# Mutating a minibinder against a Cyanophyceae SAM-dependent methyltransferase

The target is a SAM-dependent methyltransferase from Cyanophyceae.

Target sequence: MILRPMIWKFLLFTASFSGLLLTSCAQQVTSQQNSEVPSKTVQVQQTTPATKPQEKTPDVVYVPTPPEVVDKMLEVAKVGKNDILYDLGSGDGRIPIAAAKKFGTQGTGIDIDPERIKEANENAKKQGVSDKVKFLQQDLFKSDFSKATVVTLYLLPELNVKLRSQLFQQLKPGTRIVSHAFDMGDWKPEKTLNVNGRTVYYWTIPKQIPANLRNNTPSS

Starting binder sequence: DDESAFDEFLRMSYKEFRAYQREMARLARERGVDFDDLMRLVHKVMKQPGANEETFERYFNKHFN

The predicted pose of the binder on its target:
């Protein structure tokens, strides 16, 4: 059976949005001084004289993990200074940044969207943790996160299932996995927590892949 | 040949998943529903044989209304 992916069917459900969703997000009047002059390569992003974008309508496709959920994720995973945290689908960088601020944890965020990477880098700078976190523009399914001692996720359920074999392949036994909202299909979590109506799931990488998961490769 | 719509969905590129995620977040906001609940519902419906626009609309209305 050759059908288009169901994603197109759900996209056909989306009514034309035209003007219905106006959100006032907190205005971000960032009056920034541009005081450096790197003169060699174009590794410096353009400074713009327009320093006052008024109110931007928030991009509704960006749904970040609430701060209290971030705190619980870090708590349940027992994140500490000696951990190496990877956030897969890192968005505005809030999870690696929070770990760095609270515990001094080194962290890496991976996101395919260059706008999210730019935002995350700006946030890390504002929070004073640029020396502890970095953000990579990459396809997470082609990324190397084998150094991680903790992995954090807020991915669609289908992406978690697709990612699962890569987690088993790359990560050492005992590496801690924590996911906001969405589980890993047949891989039963060791803990399930509620935080103000939000769900947090927790696993550790086992020494041997459970038998029921050996038949759940994405290719079958 | 018991491939589900879910299995077809797993063949999408990550970039296509991110575009899909953006559109579903827009739908959730437009309809005034929780994004996480919406995505759990979509996941459940997507795994059913023969899932289509009509079945999704029916489940959506029952779940959120």

All structures and changes in binding described here are computed predictions, and none has been checked by experiment.

## Helix 3 and its neighbours

Round 1 applies p.Phe9Met and p.Met46Ala to the starting binder, the first baseline. Binder Phe9, in helix 1, rests against target Ile7 and Glu158, while Met46, in helix 3, also meets that glutamate. The predicted effect on binding is a probable improvement, and both mutations enter the baseline.

Met9 keeps the contact with target Glu158, Ala46 has no lasting partner, and binder Lys15 and Arg18 now reach target Ile112. Less bulk around the glutamate may let the helices settle, though neither mutation can be credited alone.

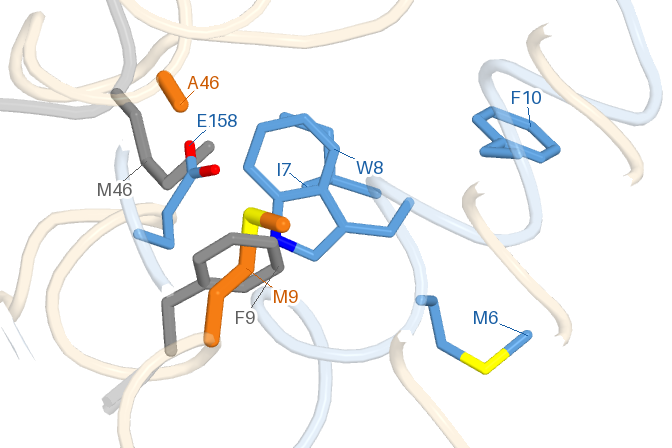
Mutations p.Phe9Met and p.Met46Ala near target Ile7 and Glu158, with old side chains gray, new ones orange and target residues blue. The close-ups each come from a single predicted structure, whose polar contacts are dashed; a bond that most other predictions lack is treated as absent in the text.

Round 2 makes p.Val42Tyr and p.His43Ser in helix 3. Val42 has no regular partner, while His43 lies against target Pro157 and hydrogen-bonds to Glu158. The computed annotation is affinity-enhancing, and the pair is carried forward.

The binder shifts, with Ser43 still on target Pro157 and Tyr42 grazing target Leu11, Thr14 and Ala15. A small residue may fit better beside the proline, but these light contacts do not fully explain the gain.

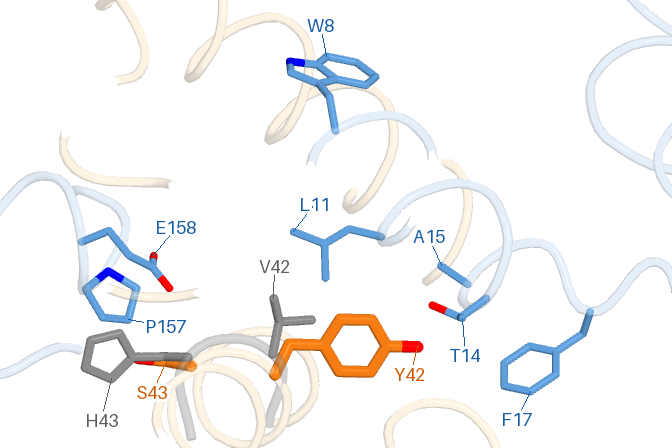
Mutations p.Val42Tyr and p.His43Ser with target Leu11, Thr14, Pro157 and Glu158.

Round 3 combines p.Asp7Glu, p.Arg26Met, p.Glu30Met and p.Asp34Glu. Asp7 in helix 1 brushes target Ser220, Arg26 and Glu30 in helix 2 are unengaged, and loop residue Asp34 forms a salt bridge with target Arg198. Benchmarked against the baseline, the variant ranks far lower for predicted binding and is dropped.

In an altered pose, Glu34 scarcely reaches the arginine. Glu7 and Met26 lack partners, Met30 skims target Thr14, and binder Glu57 meets target Phe13. The lost salt bridge is one plausible cost.

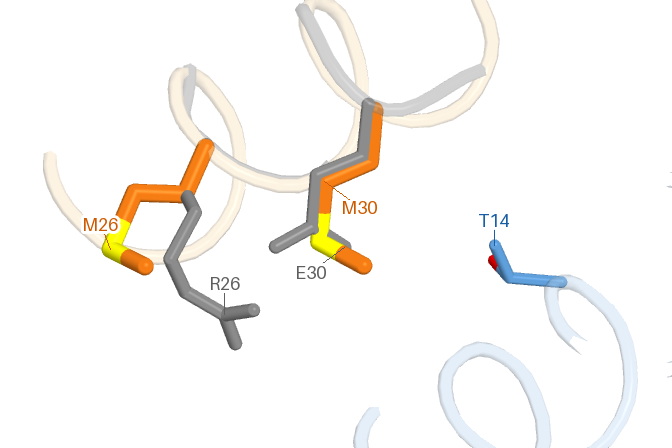
Mutations p.Glu30Met and p.Arg26Met near target Thr14, with the old binder laid onto the new pose.

Round 4 pairs p.Arg31Lys with p.Asp36Ser. Arg31 in helix 2 lightly touches target Ser16, Phe17 and Ser18. Asp36 in helix 3 hydrogen-bonds to target Tyr154 and His180, contacts Ala181 and Phe182, and forms a salt bridge with Arg198. The prediction is a probable large impairment, so the baseline stands.

The binder moves and Lys31 leans on target Phe17. Ser36 retains target Tyr154 and Phe182 but loses the rest, suggesting that a short, neutral side chain cannot sustain the carboxylate's polar network.

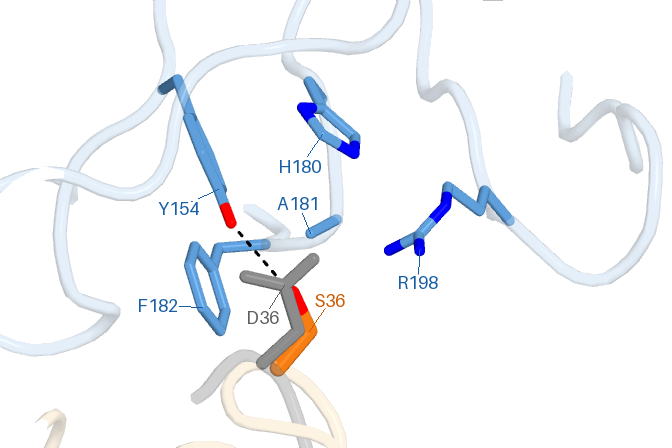
Mutation p.Asp36Ser among target Tyr154, His180, Phe182 and Arg198.

## The target's N-terminal helix and the Phe141 patch

Round 5 introduces p.Met12Trp, p.Ala19Glu, p.Arg40Lys and p.Asn52Asp. Loop residue Met12 and helix 2 residue Ala19 both touch target Trp8, and Met12 has a backbone hydrogen bond to target Lys162. Arg40 in helix 3 bonds to the backbone of target Ala181 and lies along Phe182; binder loop residue Asn52 is unengaged. The set is annotated as affinity-enhancing in the prediction and becomes the baseline.

As the pose adjusts, Trp12 covers target Pro5 and Ile7 and keeps the backbone bond. Glu19 stays on target Trp8, Lys40 contacts target Ala181 and Phe182 and hydrogen-bonds to Thr199, and Asp52 grazes target Phe10. Binder Glu8 gains target Met6, and binder Phe17 gains target Phe141 and Lys162, though Asp36 leaves target Phe182. The broad indole may suit the nonpolar N-terminal surface, but its share is not isolated.

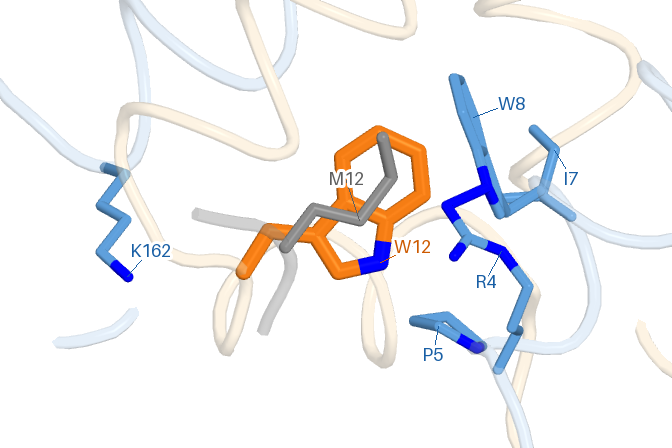
Mutation p.Met12Trp with target Pro5, Ile7, Trp8 and Lys162.

Round 6 tests p.Glu8Ile, p.Tyr42Trp, p.Ser43Leu and p.Glu53Ile. Glu8 in helix 1 hydrogen-bonds to the backbone of target Met6, and Tyr42 contacts target Leu11. Ser43 sits on target Pro157 and, in this baseline, bonds to Glu158. Glu53 in helix 4 meets target Phe10 and Phe13. Against the baseline, modelled binding ranks far lower, and the set is discarded.

The binder repositions, bringing Ile8 to target Thr14, Ile53 to target Trp8, and Trp42 to target Ile7, Leu11 and Glu158. Leu43 keeps only the proline, and binder Trp12 and Phe17 lose contacts. The aliphatic replacements cannot make side-chain hydrogen bonds, which may have helped to orient the binder.

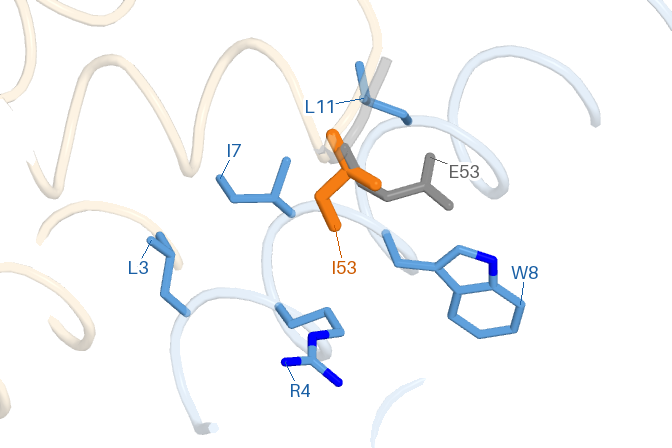
Mutation p.Glu53Ile near target Ile7, Trp8 and Leu11, with the old binder laid onto the new pose.

Round 7 makes p.Glu8Leu and p.Tyr20Leu. Glu8 holds target Met6, while Tyr20 in helix 2 spans target Ile7, Trp8, Leu11 and Leu156. The computed result is a probable impairment, and neither mutation is kept.

Leu8 disengages and Leu20 reaches only target Leu156. In the shifted pose, binder Tyr42 and Phe56 find target Trp8, but binder Trp12 and Lys40 give up contacts. Leucine seems too short to bridge two target surfaces as the aromatic ring does, although the change at position 8 may also matter.

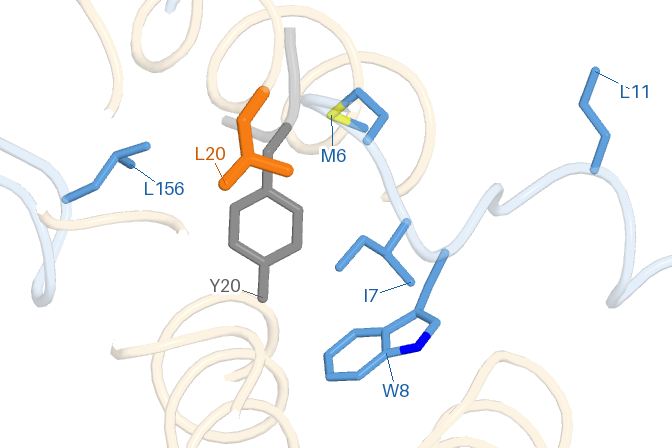
Mutation p.Tyr20Leu with target Ile7, Trp8, Leu11 and Leu156.

Round 8 joins p.Tyr14Phe to p.Ser43Met. Tyr14 in helix 2 nestles among target Ile112, Asp139, Leu140, Phe141 and Leu159; Ser43 engages target Pro157 and Glu158. The predicted annotation is strongly affinity-reducing, leaving the baseline unchanged.

Phe14 keeps the tyrosine's neighbours and adds target Asp111, whereas Met43 loses the hydrogen bond to the glutamate. The pose shifts, giving binder Arg22 a salt bridge to target Asp113 but stripping contacts from binder Glu8, Trp12 and Phe17. Bulk at position 43 is a suspect consistent with rounds 2 and 6, though the missing tyrosine hydroxyl cannot be excluded.

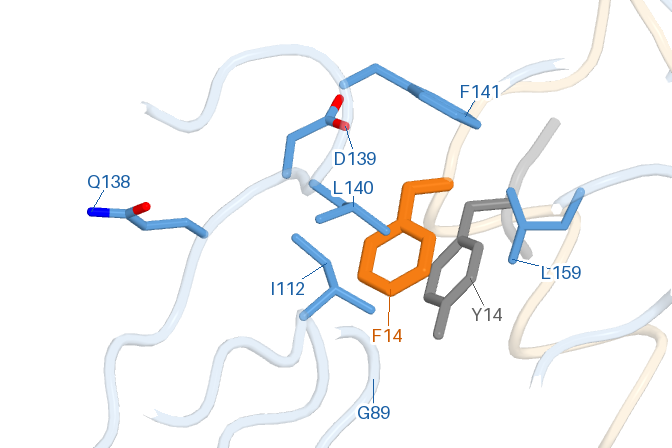
Mutation p.Tyr14Phe among target Ile112, Asp139, Phe141 and Leu159.

## Helix 2 and the surrounding contacts

Round 9 brings p.Glu8Leu, p.Arg11Leu, p.Tyr20Arg and p.Ala25Val. Glu8 and Tyr20 engage the target's N-terminal helix, while Arg11 and Ala25 only brush target Lys162 and Val63, respectively. Compared with the baseline, this variant ranks far lower for predicted binding and is set aside.

The binder cannot be placed reliably, so its new contacts are unknown. Putting a charge into the nonpolar surroundings of position 20 is a plausible liability.

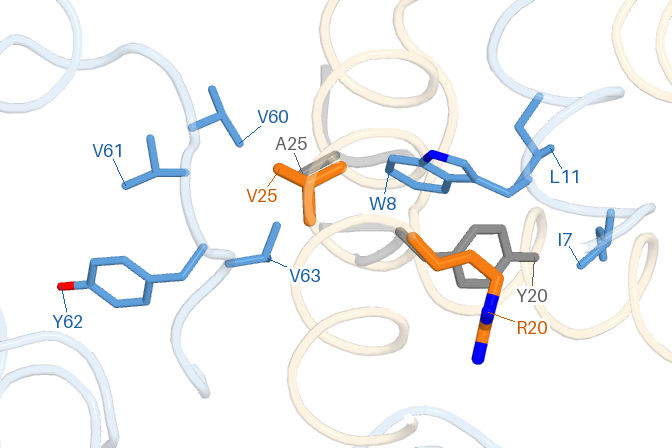
Mutations p.Tyr20Arg and p.Ala25Val near target Trp8, Leu11 and Val63, with the variant laid onto the earlier pose.

Round 10 alters helix 2 with p.Glu16Phe, p.Phe17Ile, p.Gln21Ser and p.Glu30Thr. Binder Phe17 contacts target Phe141, Glu158, Leu159 and Lys162, and Gln21 meets target Leu156. Glu16 skims target Pro5 and Trp8, as Glu30 does target Ser18. The modelled effect is a probable severe impairment, and the baseline holds.

No dependable pose emerges. The smaller side chains at 17 and 21 might leave the central interface underfilled.

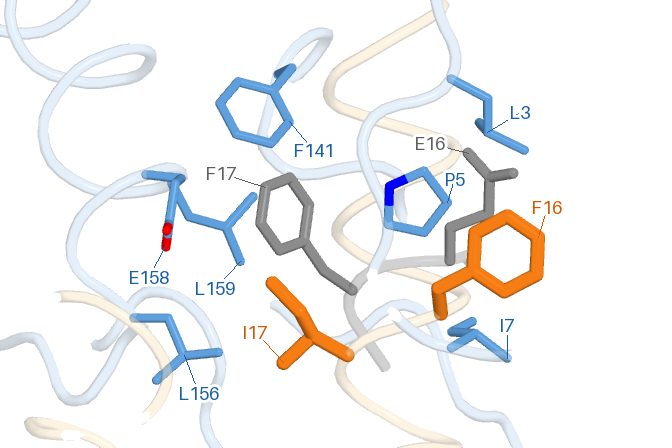
Mutations p.Phe17Ile and p.Glu16Phe with target Pro5, Phe141, Glu158 and Leu159.

Round 11 applies p.Phe6Ala, p.Arg22Trp, p.Glu23Met and p.Asp36Glu. Phe6 in helix 1 covers target Glu158 and Val161, Arg22 meets target Val61, Glu23 is unengaged, and Asp36 links target Tyr154, His180 and Arg198. The computed annotation is sharply affinity-reducing, and nothing is retained.

Ala6 and Trp22 make only glancing contacts, while Met23 gains target Ile7 and Leu11. Glu36 keeps target His180 and Arg198 but loses Tyr154. Together with round 4, this suggests that both length and charge matter at 36, though removing the ring at 6 could also be costly.

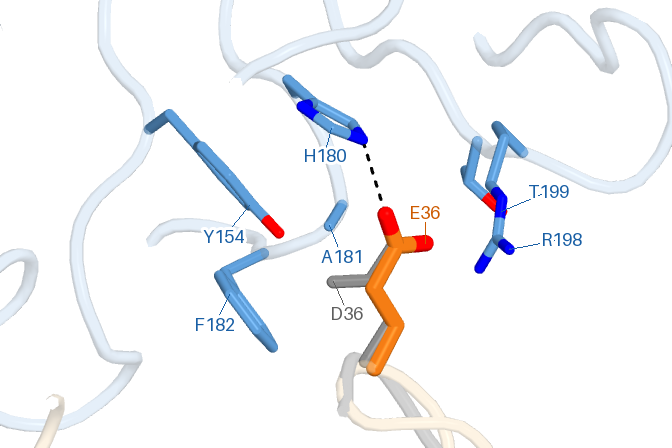
Mutation p.Asp36Glu with target Tyr154, His180, Ala181 and Arg198.

Round 12 tests p.Glu19Gln, p.Glu23Gln, p.Phe35Asn and p.Lys40Tyr. Glu19 touches target Trp8 and Glu23 has no partner. In helix 3, Phe35 lies against target Val63 and Tyr154, and Lys40 against target Ala181, Phe182 and Thr199. Predicted binding ranks far below the baseline, and the variant is dropped.

Its placement is too uncertain to read contacts from. Polar asparagine probably substitutes poorly for a ring on this nonpolar patch, but the other mutations may contribute.

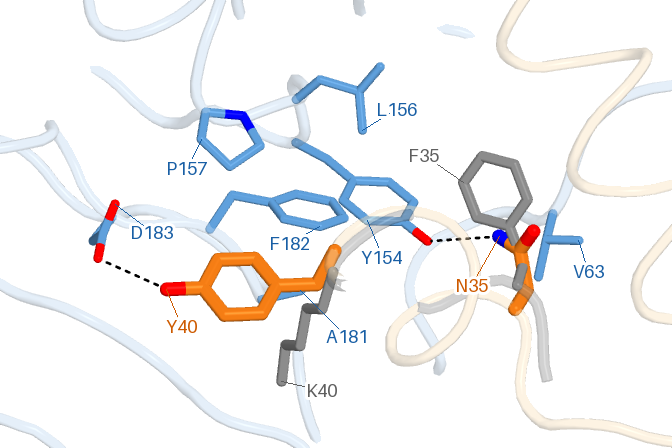
Mutations p.Lys40Tyr and p.Phe35Asn with target Val63, Tyr154, Ala181 and Phe182.

Round 13 combines p.Asp7Asn, p.Phe17Tyr, p.Glu53Ala and p.Phe56Met. Asp7 grazes target Ser219, and binder Phe17 sits by target Phe141 and Leu159. In helix 4, Glu53 contacts target Phe10 and Phe13, and Phe56 contacts target Ile7 and Phe10. A probable impairment is predicted, so the baseline stays.

Tyr17 preserves the old ring's contacts despite a shift in pose. Asn7 and Met56 are detached, and Ala53 keeps only target Phe13. Binder Phe60 gains target Phe17, while binder Arg18 leaves target Ile112. Thinner packing at 53 and 56 seems a likelier cause than the added hydroxyl.

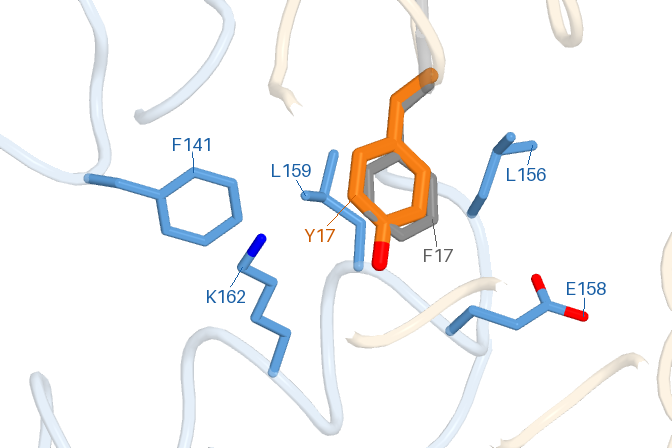
Mutation p.Phe17Tyr among target Phe141, Glu158, Leu159 and Lys162.

Round 14 makes p.Arg18Tyr and p.Arg29Gln in helix 2. Arg18 forms a salt bridge with target Asp111 and touches Ile112; Arg29 hydrogen-bonds to the backbone of target Pro58. The predicted annotation is roughly affinity-neutral, and the pair is not adopted.

Tyr18 keeps target Ile112 and hydrogen-bonds to Asp113, Gln29 brushes target Val61, and binder Arg31 gains target Ser18. These contacts may offset the lost ones, particularly if the salt bridge is exposed to water and contributes little.

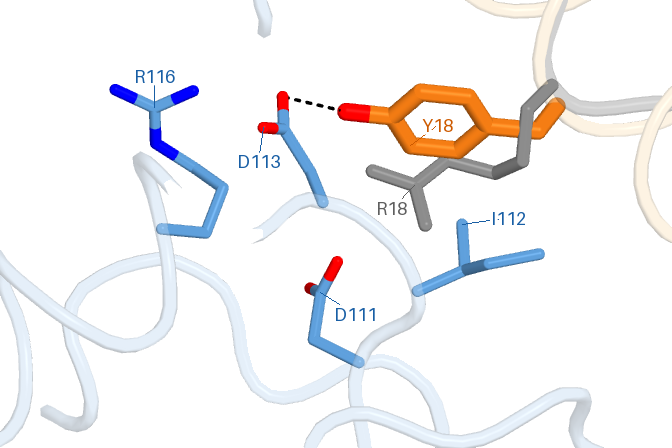
Mutation p.Arg18Tyr with target Asp111, Ile112 and Asp113.

## Helix 1 and the target's Glu158 helix

Round 15 pairs p.Met9Gln with p.Glu19Arg. Met9 lies between target Ile7 and Glu158, and Glu19 rests on target Trp8. Benchmarked against the baseline, the pair ranks far lower for computed binding and is discarded.

The prediction gives no trustworthy arrangement. A polar amide may be unwelcome beside the isoleucine, or the charge reversal may be unfavorable.

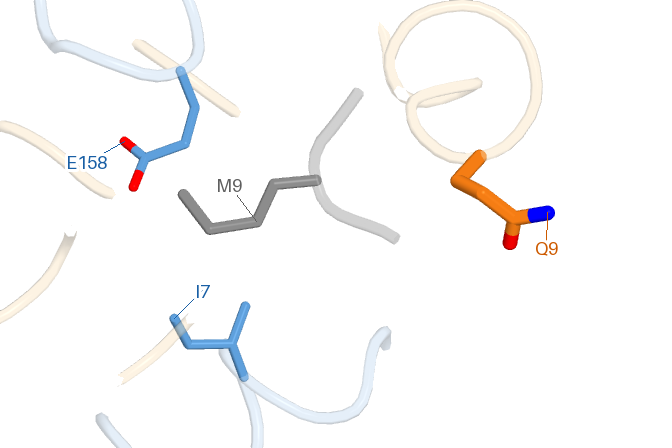
Mutation p.Met9Gln near target Ile7 and Glu158, with the variant laid onto the earlier pose.

Round 16 introduces p.Glu8Ala, p.Leu10Asp, p.Arg11Trp and p.Phe56Gln. Glu8 bonds to target Met6, Leu10 contacts target Glu158, Val161 and Lys162, Arg11 grazes that lysine, and Phe56 covers target Ile7 and Phe10. The prediction is a probable large impairment, and the baseline is retained.

The pose is again unresolved. Asp10 could repel target Glu158, and Gln56 would give up aromatic packing.

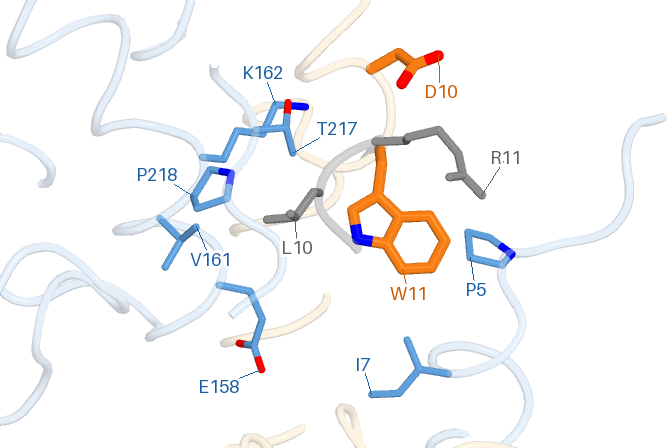
Mutations p.Leu10Asp and p.Arg11Trp near target Glu158, Val161 and Lys162, with the variant laid onto the earlier pose.

## The whole interface

The best design is the round 5 baseline, which carries the mutations of rounds 1, 2 and 5. Its predicted binding is far better than that of the start, and its interface is modelled with confidence.

Final binder sequence: DDESAFDEMLRWSYKEFREYQREMARLARERGVDFDDLMKLYSKVAKQPGADEETFERYFNKHFN

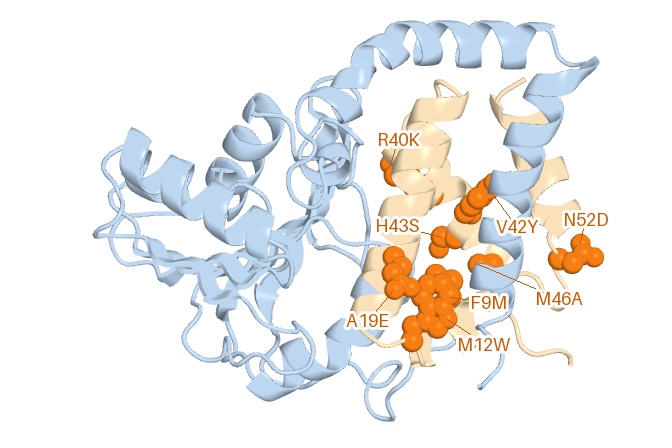
The final complex, with the target pale blue, the binder pale orange and side chains that differ from the start as orange spheres.

Because mutations come in groups, preferences at single positions are inferences. The predictions favor a broad nonpolar face. Binder Phe6, Met9 and Leu10 line the target's Glu158 helix, aromatic residues at 14 and 17 meet target Phe141 and Leu159, and binder Phe35 covers target Val63 and Tyr154. Large rings at binder positions 12, 20, 42 and 56 suit the target's hydrophobic N-terminal segment.

Among polar residues, the predictions favor Asp34 and Asp36 facing target Arg198, Glu8 by the backbone of target Met6, Lys40 near target Thr199, and a small serine at 43 beside target Pro157. Binder positions 18 and 29 appear more tolerant. The predictions disfavor sets that enlarge residue 43, change the length or charge of residue 36, make residue 8 nonpolar, or put small, polar or charged side chains into the nonpolar face.